Engineer: What surface does the antibody Fv cover on this Streptomyces WhiB family transcriptional regulator? Here are the sequences.

Target: MTATDLAPWPRLTGSEPCRAPDADPEDWTGTLKQRAKGKEECLANCPEATRKQCLAWALDHPTSAGSGIWAGTSYSDRRRLRELRAAATD

Starting design: VH: QVQLQQSGPGLVKPSQTLSLTCTVAGGPVSTRGVVNSWIRQPAGKGLEWIGRIAYAGDTDYNPSLKSRVTISVDTSKNQFSLRLSSVTAEDTAVYYCARLRNIRFGPTRVIDVWGKGTTVTVSS VL: AIRMTQSPSSLSASVGDRVTITCQASQDIEINLNWYQQKPGKAPKLLIYVADNLYTGVPSRFSGSGFGTDFTFTISSLQPEDIATYYCQQNNDLPFTFGQGTKLEIK

Backbone model:
């Protein structure tokens, strides 16, 4: 795979829970307890199509995704998903 | 560029309340995504996180200090403050204020600015 | 509270040496680990955040790695100005906690 095959930045509309005017960014990037809330918000209130794009981007950009919540996934979730993806090519 | 200026007394008697203030220059003390913190370091020892206050006023304190700690914000003076009650000699330390930013699409949490520190001695 | 254990507590090395410091968390903190440098009489300075990200303006000889509970901080070629005490710090759970520090000296 080349850099041109990486998932693009998700096309966000502004209606996502992490983009709400009163959203607390700590709910996606804070402590474990705070991130649990962001994870719930993504899974409950973010459209599935948006979550798929968000997750694809985060899996292809692990440094940029960092320790935050993306598409209702934690760093540990995404590490596990990347390992499964790599094992599928073996 | 945000800077932190510390003020407060360097000597406090046992059982009194330690009160320190940190003035923010170059930006507002309270902004979404900013958390203002206090950290201390006894002489020749390691760093201990005291607590923090978020932009909306939510506070979190180290359980080791329990109910002795209060952190507050005065937006009119662009300051945040630490009060530590019932001090003993074990509270003798250098006290740092620090500011940390939490960014959704970048580094998640870093302390990006530290005050110079205030040496506090608790002594009769 | 999550305990952070650094090794070694002190270290003596020569200019040009590769220096390695380790930090172990008492429970899984994913990659929520920072490294700070503190020179005598000064406030700590952030070097590395989120386990392996170099903070702005920090020389490239500094690096970090690790995840879960085991983390490593490396200076690839020690310089005289690197004499300091180095701290790891977790920000996964409250209360935030620091390692006990590693004092680095020049032989």

Analyst: It covers short helices and loops, including an acidic stretch around Glu26, an aromatic patch at Trp9 and Trp70, and a region around Arg35 and Tyr75. Numbering is sequential along each chain, and residues without a VH or VL label are the target's. All structures and binding outcomes here are predictions, with no measured affinities behind them.

Engineer: VH Arg52 forms a salt bridge with Glu26. What does VH R52W do?

Analyst: The modelled interface deteriorates sharply, and no reliable binding pose emerges. Tryptophan probably fails to replace the charge pairing, and its bulk may be hard to accommodate.

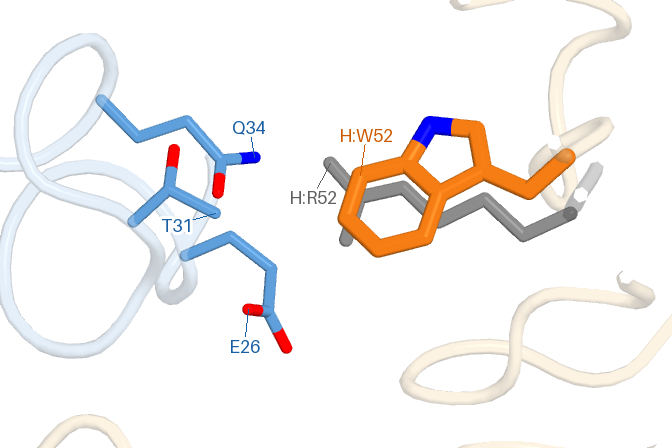
VH R52W near Glu26, Thr31 and Gln34, with the old side chain gray, the new one orange and target residues blue. Dashes in these pictures mark polar contacts in a single prediction; some don't hold up in repeat predictions, and the text doesn't count them.

Engineer: And VL N32D/N91V? VL Asn32 hydrogen-bonds to Ser67, while VL Asn91 grazes Thr31.

Analyst: Predicted affinity is about level, so the starting design stays. VL Asp32 keeps the Ser67 bond and adds a salt bridge to Arg35, while VL Val91 remains peripheral. However, VL Asn92 loses its bond to Arg35 and VH Arg104 its packing on Trp28, so gains and losses may cancel.

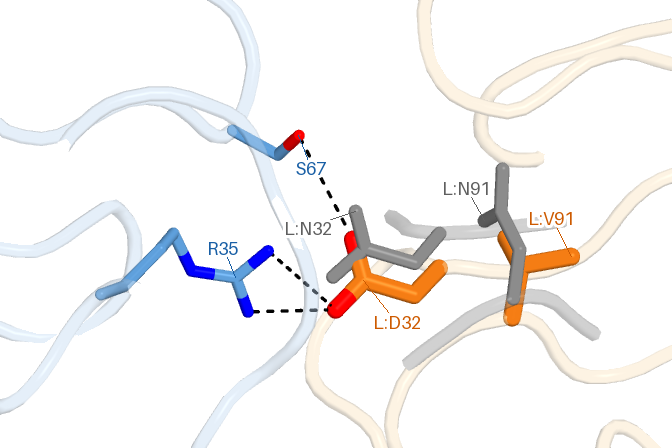
VL N32D/N91V with Arg35 and Ser67.

Engineer: What about VH R32F with VL N92M?

Analyst: VH Arg32 rests on Pro25, and VL Asn92 hydrogen-bonds to Arg35 and, backbone to backbone, to Leu32. The mutant is predicted to bind far more weakly, with no dependable pose. Losing polar side chains may be the cause, but either mutation could be responsible.

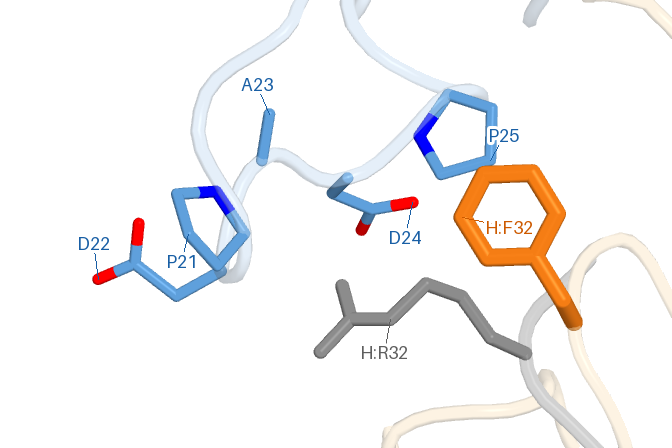
VH R32F, overlaid on the earlier design's pose, beside Pro21 through Pro25.

Engineer: Neither VH Ala56 nor VH Ile103 touches the target consistently. How does VH A56H/I103T fare?

Analyst: Predicted affinity rises, making this the best design so far, and both mutations carry forward. VH His56 packs against Asp24 and hydrogen-bonds to it, and VH Arg32 gains a bond to the Pro21 backbone. Histidine plausibly reaches a carboxylate that alanine cannot. VH Thr103 makes no stable contact, though an indirect contribution is possible.

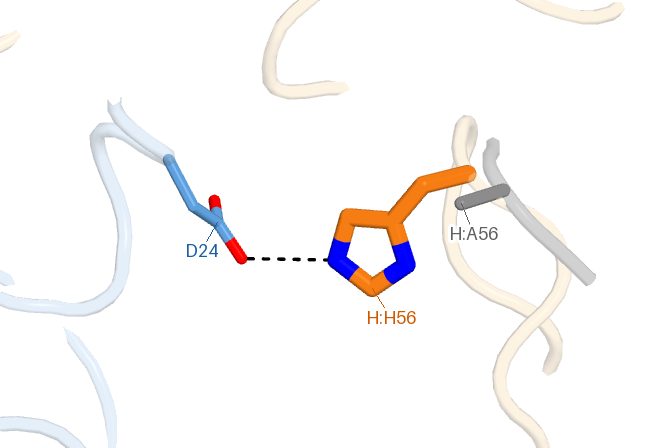
VH A56H beside Asp24.

Engineer: What happens on adding VH N102R and VL E30G?

Analyst: VH Asn102 only brushes Pro25, Glu26 and Thr29. VL Glu30 forms a salt bridge with Arg35, lies against Tyr75 and hydrogen-bonds to the side chain and backbone of Ser76. Predicted affinity falls steeply, leaving no trustworthy pose. Glycine cannot supply that network, although the larger VH arginine might also crowd the interface.

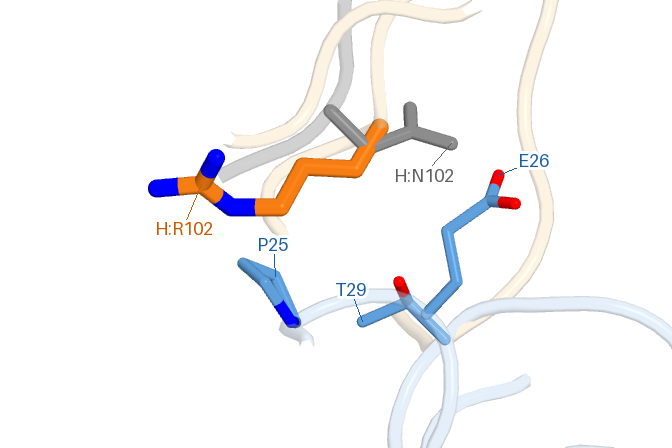
VH N102R, overlaid on the earlier design's pose, near Pro25, Glu26 and Thr29.

Engineer: VH Tyr55 now lies against Asp24, and VL Asn92 bonds to Leu32 and Arg35. What about VH Y55M with VL N92Y?

Analyst: The modelled interface deteriorates. VH Met55 still touches Asp24, and VL Tyr92 keeps the Leu32 backbone bond and packs there, but loses Arg35. The salt bridge from VH Arg52 to Glu26 goes, as does the bond from VL Glu30 to the Ser76 backbone. VH His56 trades its Asp24 bond for the Asp22 backbone. Added packing apparently cannot repay these polar losses.

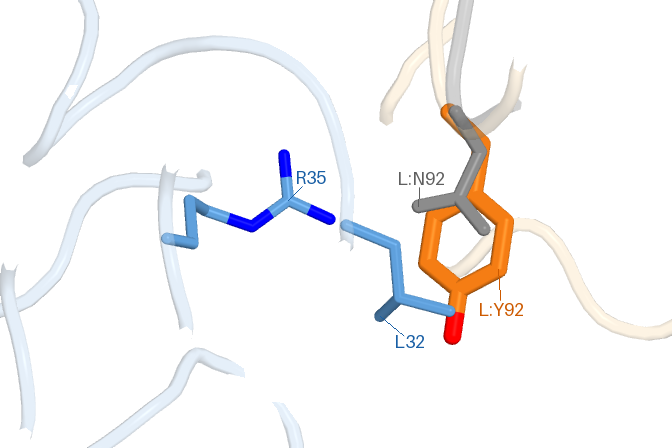
VL N92Y with Leu32 and Arg35.

Engineer: And VH R109L with VL I31Q? VH Arg109 has no persistent target contact, while VL Ile31 nestles against Gly66, Ser67 and Tyr75.

Analyst: Binding is predicted to be much weaker, and the pose is unresolved. Polar glutamine may suit that spot less than isoleucine does, but the VH mutation could also disturb CDR-H3.

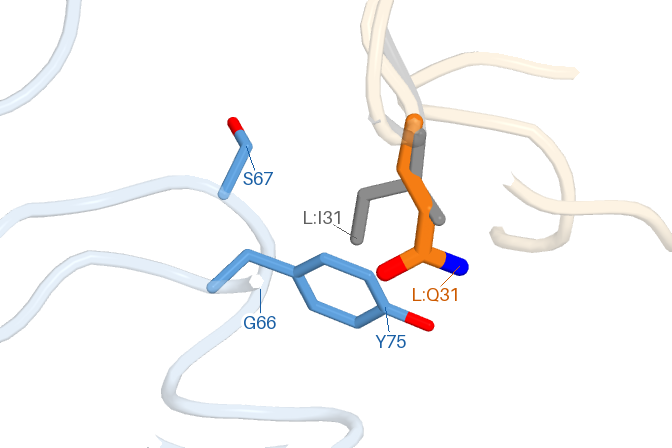
VL I31Q, overlaid on the earlier design's pose, beside Gly66, Ser67 and Tyr75.

Engineer: In the best design so far, VH Arg32 touches Pro25 and bonds to the backbones of Pro21 and Ala23. What does VH R32N do alone?

Analyst: Predicted affinity falls. VH Asn32 retains the Pro25 packing but neither hydrogen bond. It is probably too short to reach the backbone carbonyls available to arginine.

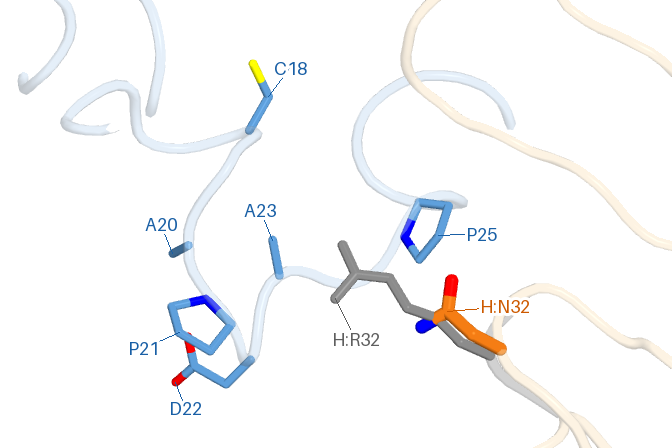
VH R32N near Pro21, Ala23 and Pro25.

Engineer: What about VH T108P/V110G, at two CDR-H3 residues without lasting target contacts?

Analyst: The modelled interface improves, and both mutations join the best design so far. VH Pro108 settles against Thr29, while VH Gly110 has no steady partner. Proline restricts the backbone and glycine frees it, so together they may favor a better-fitting loop shape.

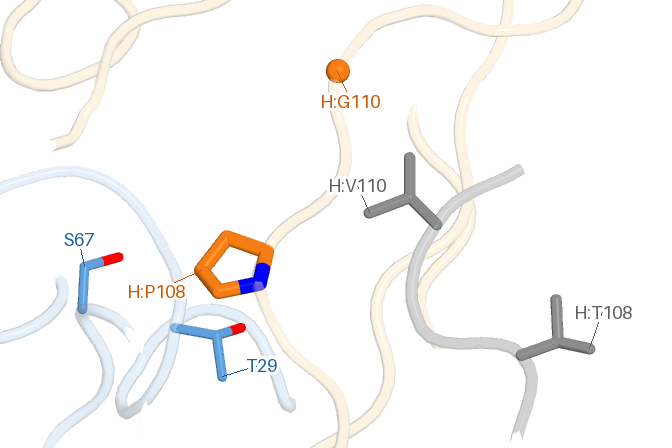
VH T108P/V110G near Thr29 and Ser67, with the old binder overlaid on the new pose.

Engineer: How does VH R52V/R104Y compare?

Analyst: VH Arg52 pairs with Glu26, and VH Arg104 lies against Cys18 and Trp28 while bonding to the Ile69 backbone. Predicted affinity drops heavily, and no convincing pose appears. As with tryptophan, valine at VH 52 removes the positive charge facing Glu26, a likely cause, though the tyrosine may contribute.

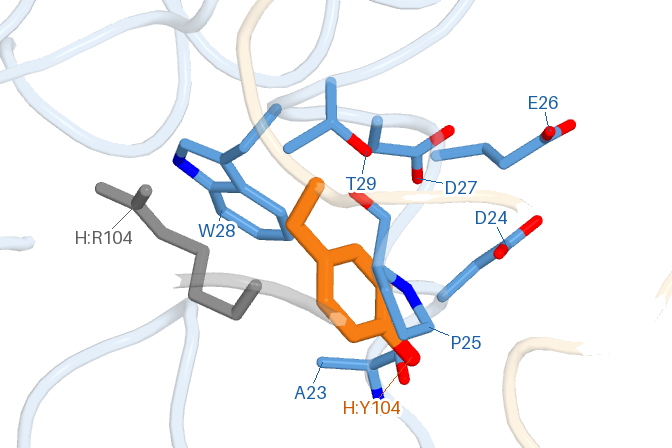
VH R104Y, overlaid on the earlier design's pose, near Ala23 through Thr29.

Engineer: And VH R104T with VL I31A? That replaces the same VH Arg104, plus the isoleucine against Gly66, Ser67 and Tyr75.

Analyst: This mutant is predicted to bind more weakly. VH Thr104 keeps Cys18 and Trp28 but loses the Ile69 bond, VL Ala31 reaches only Tyr75, and VH Tyr55 leaves Asp24. CDR-H3 gains hydrogen bonds to Thr29 and packing on Ser67, but these seem insufficient to offset the shortened side chains.

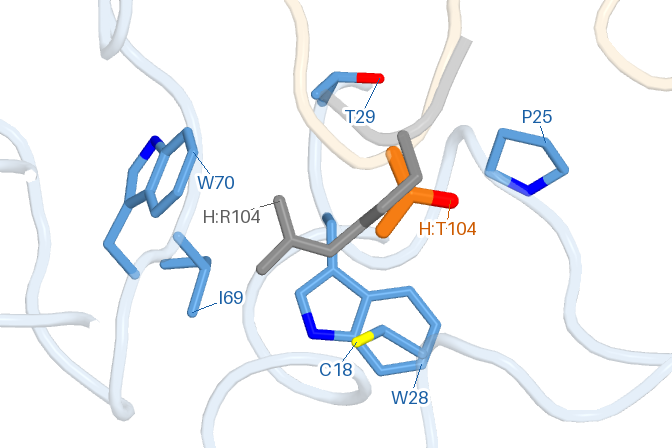
VH R104T near Cys18, Trp28 and Ile69.

Engineer: VH His56 bonds to Asp24, and VL Glu30 engages Arg35, Tyr75 and Ser76. What follows from VH H56K with VL E30N?

Analyst: The modelled interface deteriorates badly. VH Lys56 bonds to the Asp22 backbone instead of Asp24. VL Asn30 retains Tyr75 and the Ser76 side chain, but loses the salt bridge and backbone bond. VH Pro108 gains packing on Ser67, and VL Phe67 on Tyr75. The lost polar contacts probably dominate, though the two mutations' shares cannot be separated.

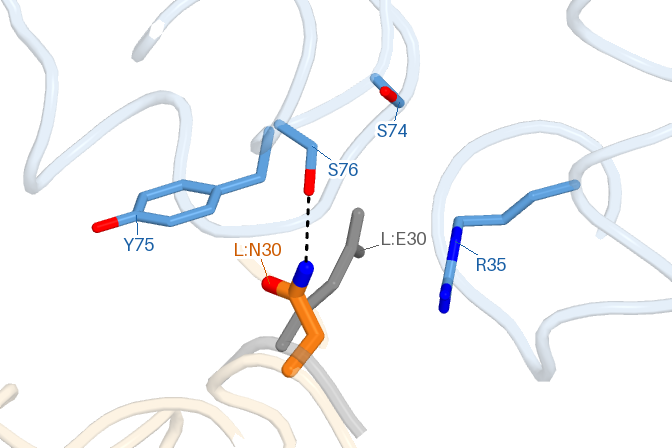
VL E30N with Arg35, Tyr75 and Ser76.

Engineer: VH Phe105 sits against Trp9, Leu12 and Trp70. What about VH F105L?

Analyst: Predicted affinity falls a long way. Leucine touches both tryptophans but misses Leu12. VH Arg104 loses its Ile69 bond and sits near the like-charged Arg19, while the loop gains contacts with Thr29 and Ser67. The aromatic ring seems both to fill this patch and to position its neighbor.

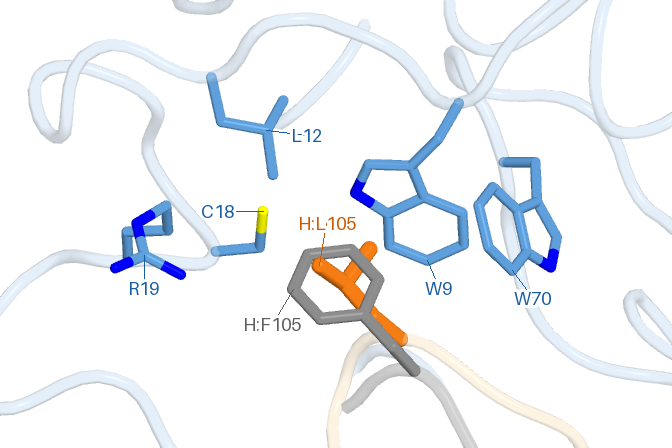
VH F105L among Trp9, Leu12, Arg19 and Trp70.

Engineer: And VL N91S, where the asparagine just skims Thr31?

Analyst: Predicted affinity is essentially unchanged, and the mutation is not kept. Serine only brushes Gly30 and Thr31. Together with the earlier valine, this suggests a tolerant position.

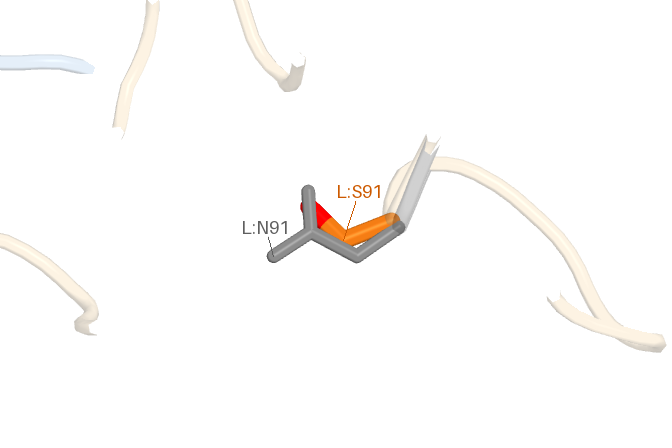
VL N91S, with no target residue close enough to draw.

Engineer: VH Gly106 makes only glancing contact with Thr29. What does VH G106A do?

Analyst: The mutant is predicted to bind more tightly and becomes the best design so far. Alanine's contact with Thr29 is still marginal, so contacts at this position don't explain the gain. It may stiffen the loop beside VH Phe105.

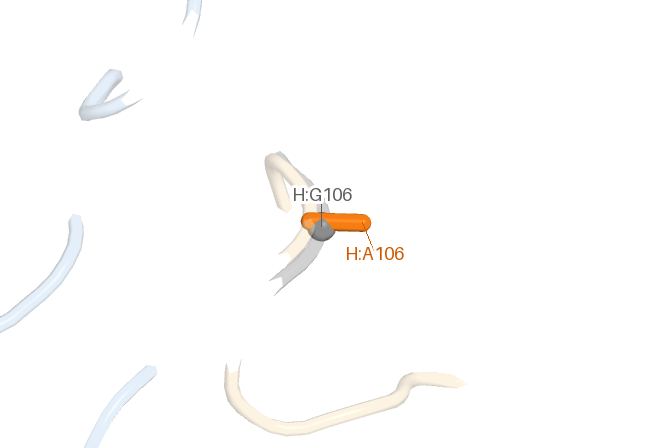
VH G106A, with no target residue close enough to draw.

Engineer: Which design is best overall?

Analyst: The one carrying VH A56H/I103T/G106A/T108P/V110G, with VL unchanged. Its predicted affinity is far above the starting design's, and its modelled interface is confident.

Final design: VH: QVQLQQSGPGLVKPSQTLSLTCTVAGGPVSTRGVVNSWIRQPAGKGLEWIGRIAYHGDTDYNPSLKSRVTISVDTSKNQFSLRLSSVTAEDTAVYYCARLRNTRFAPPRGIDVWGKGTTVTVSS VL: AIRMTQSPSSLSASVGDRVTITCQASQDIEINLNWYQQKPGKAPKLLIYVADNLYTGVPSRFSGSGFGTDFTFTISSLQPEDIATYYCQQNNDLPFTFGQGTKLEIK

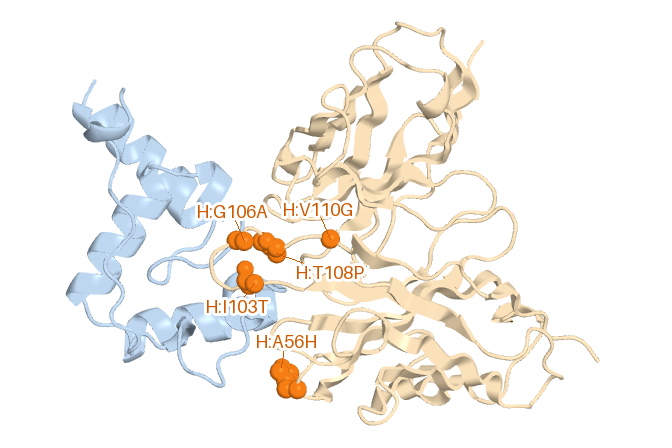
The whole final complex, with the target pale blue, the binder pale orange and side chains that differ from the start as orange spheres.

Engineer: So what does this target want from a binder?

Analyst: Along the acidic stretch, the predictions favor arginine at VH 52 for Glu26, a long hydrogen-bond donor at VH 32 for the backbone, and histidine at VH 56 for Asp24. In CDR-H3, they favor an aromatic ring at VH 105 against the tryptophans, arginine at VH 104 reaching Ile69, and alanine at VH 106, along with the VH Pro108/Gly110 pair.

On VL, they favor an acid at 30 and asparagine at 92 for Arg35, and a substantial hydrophobic side chain at 31 against Tyr75, though this evidence comes from paired mutations. They argue against removing the salt bridges, shrinking well-packed side chains or trading hydrogen bonds for bulk.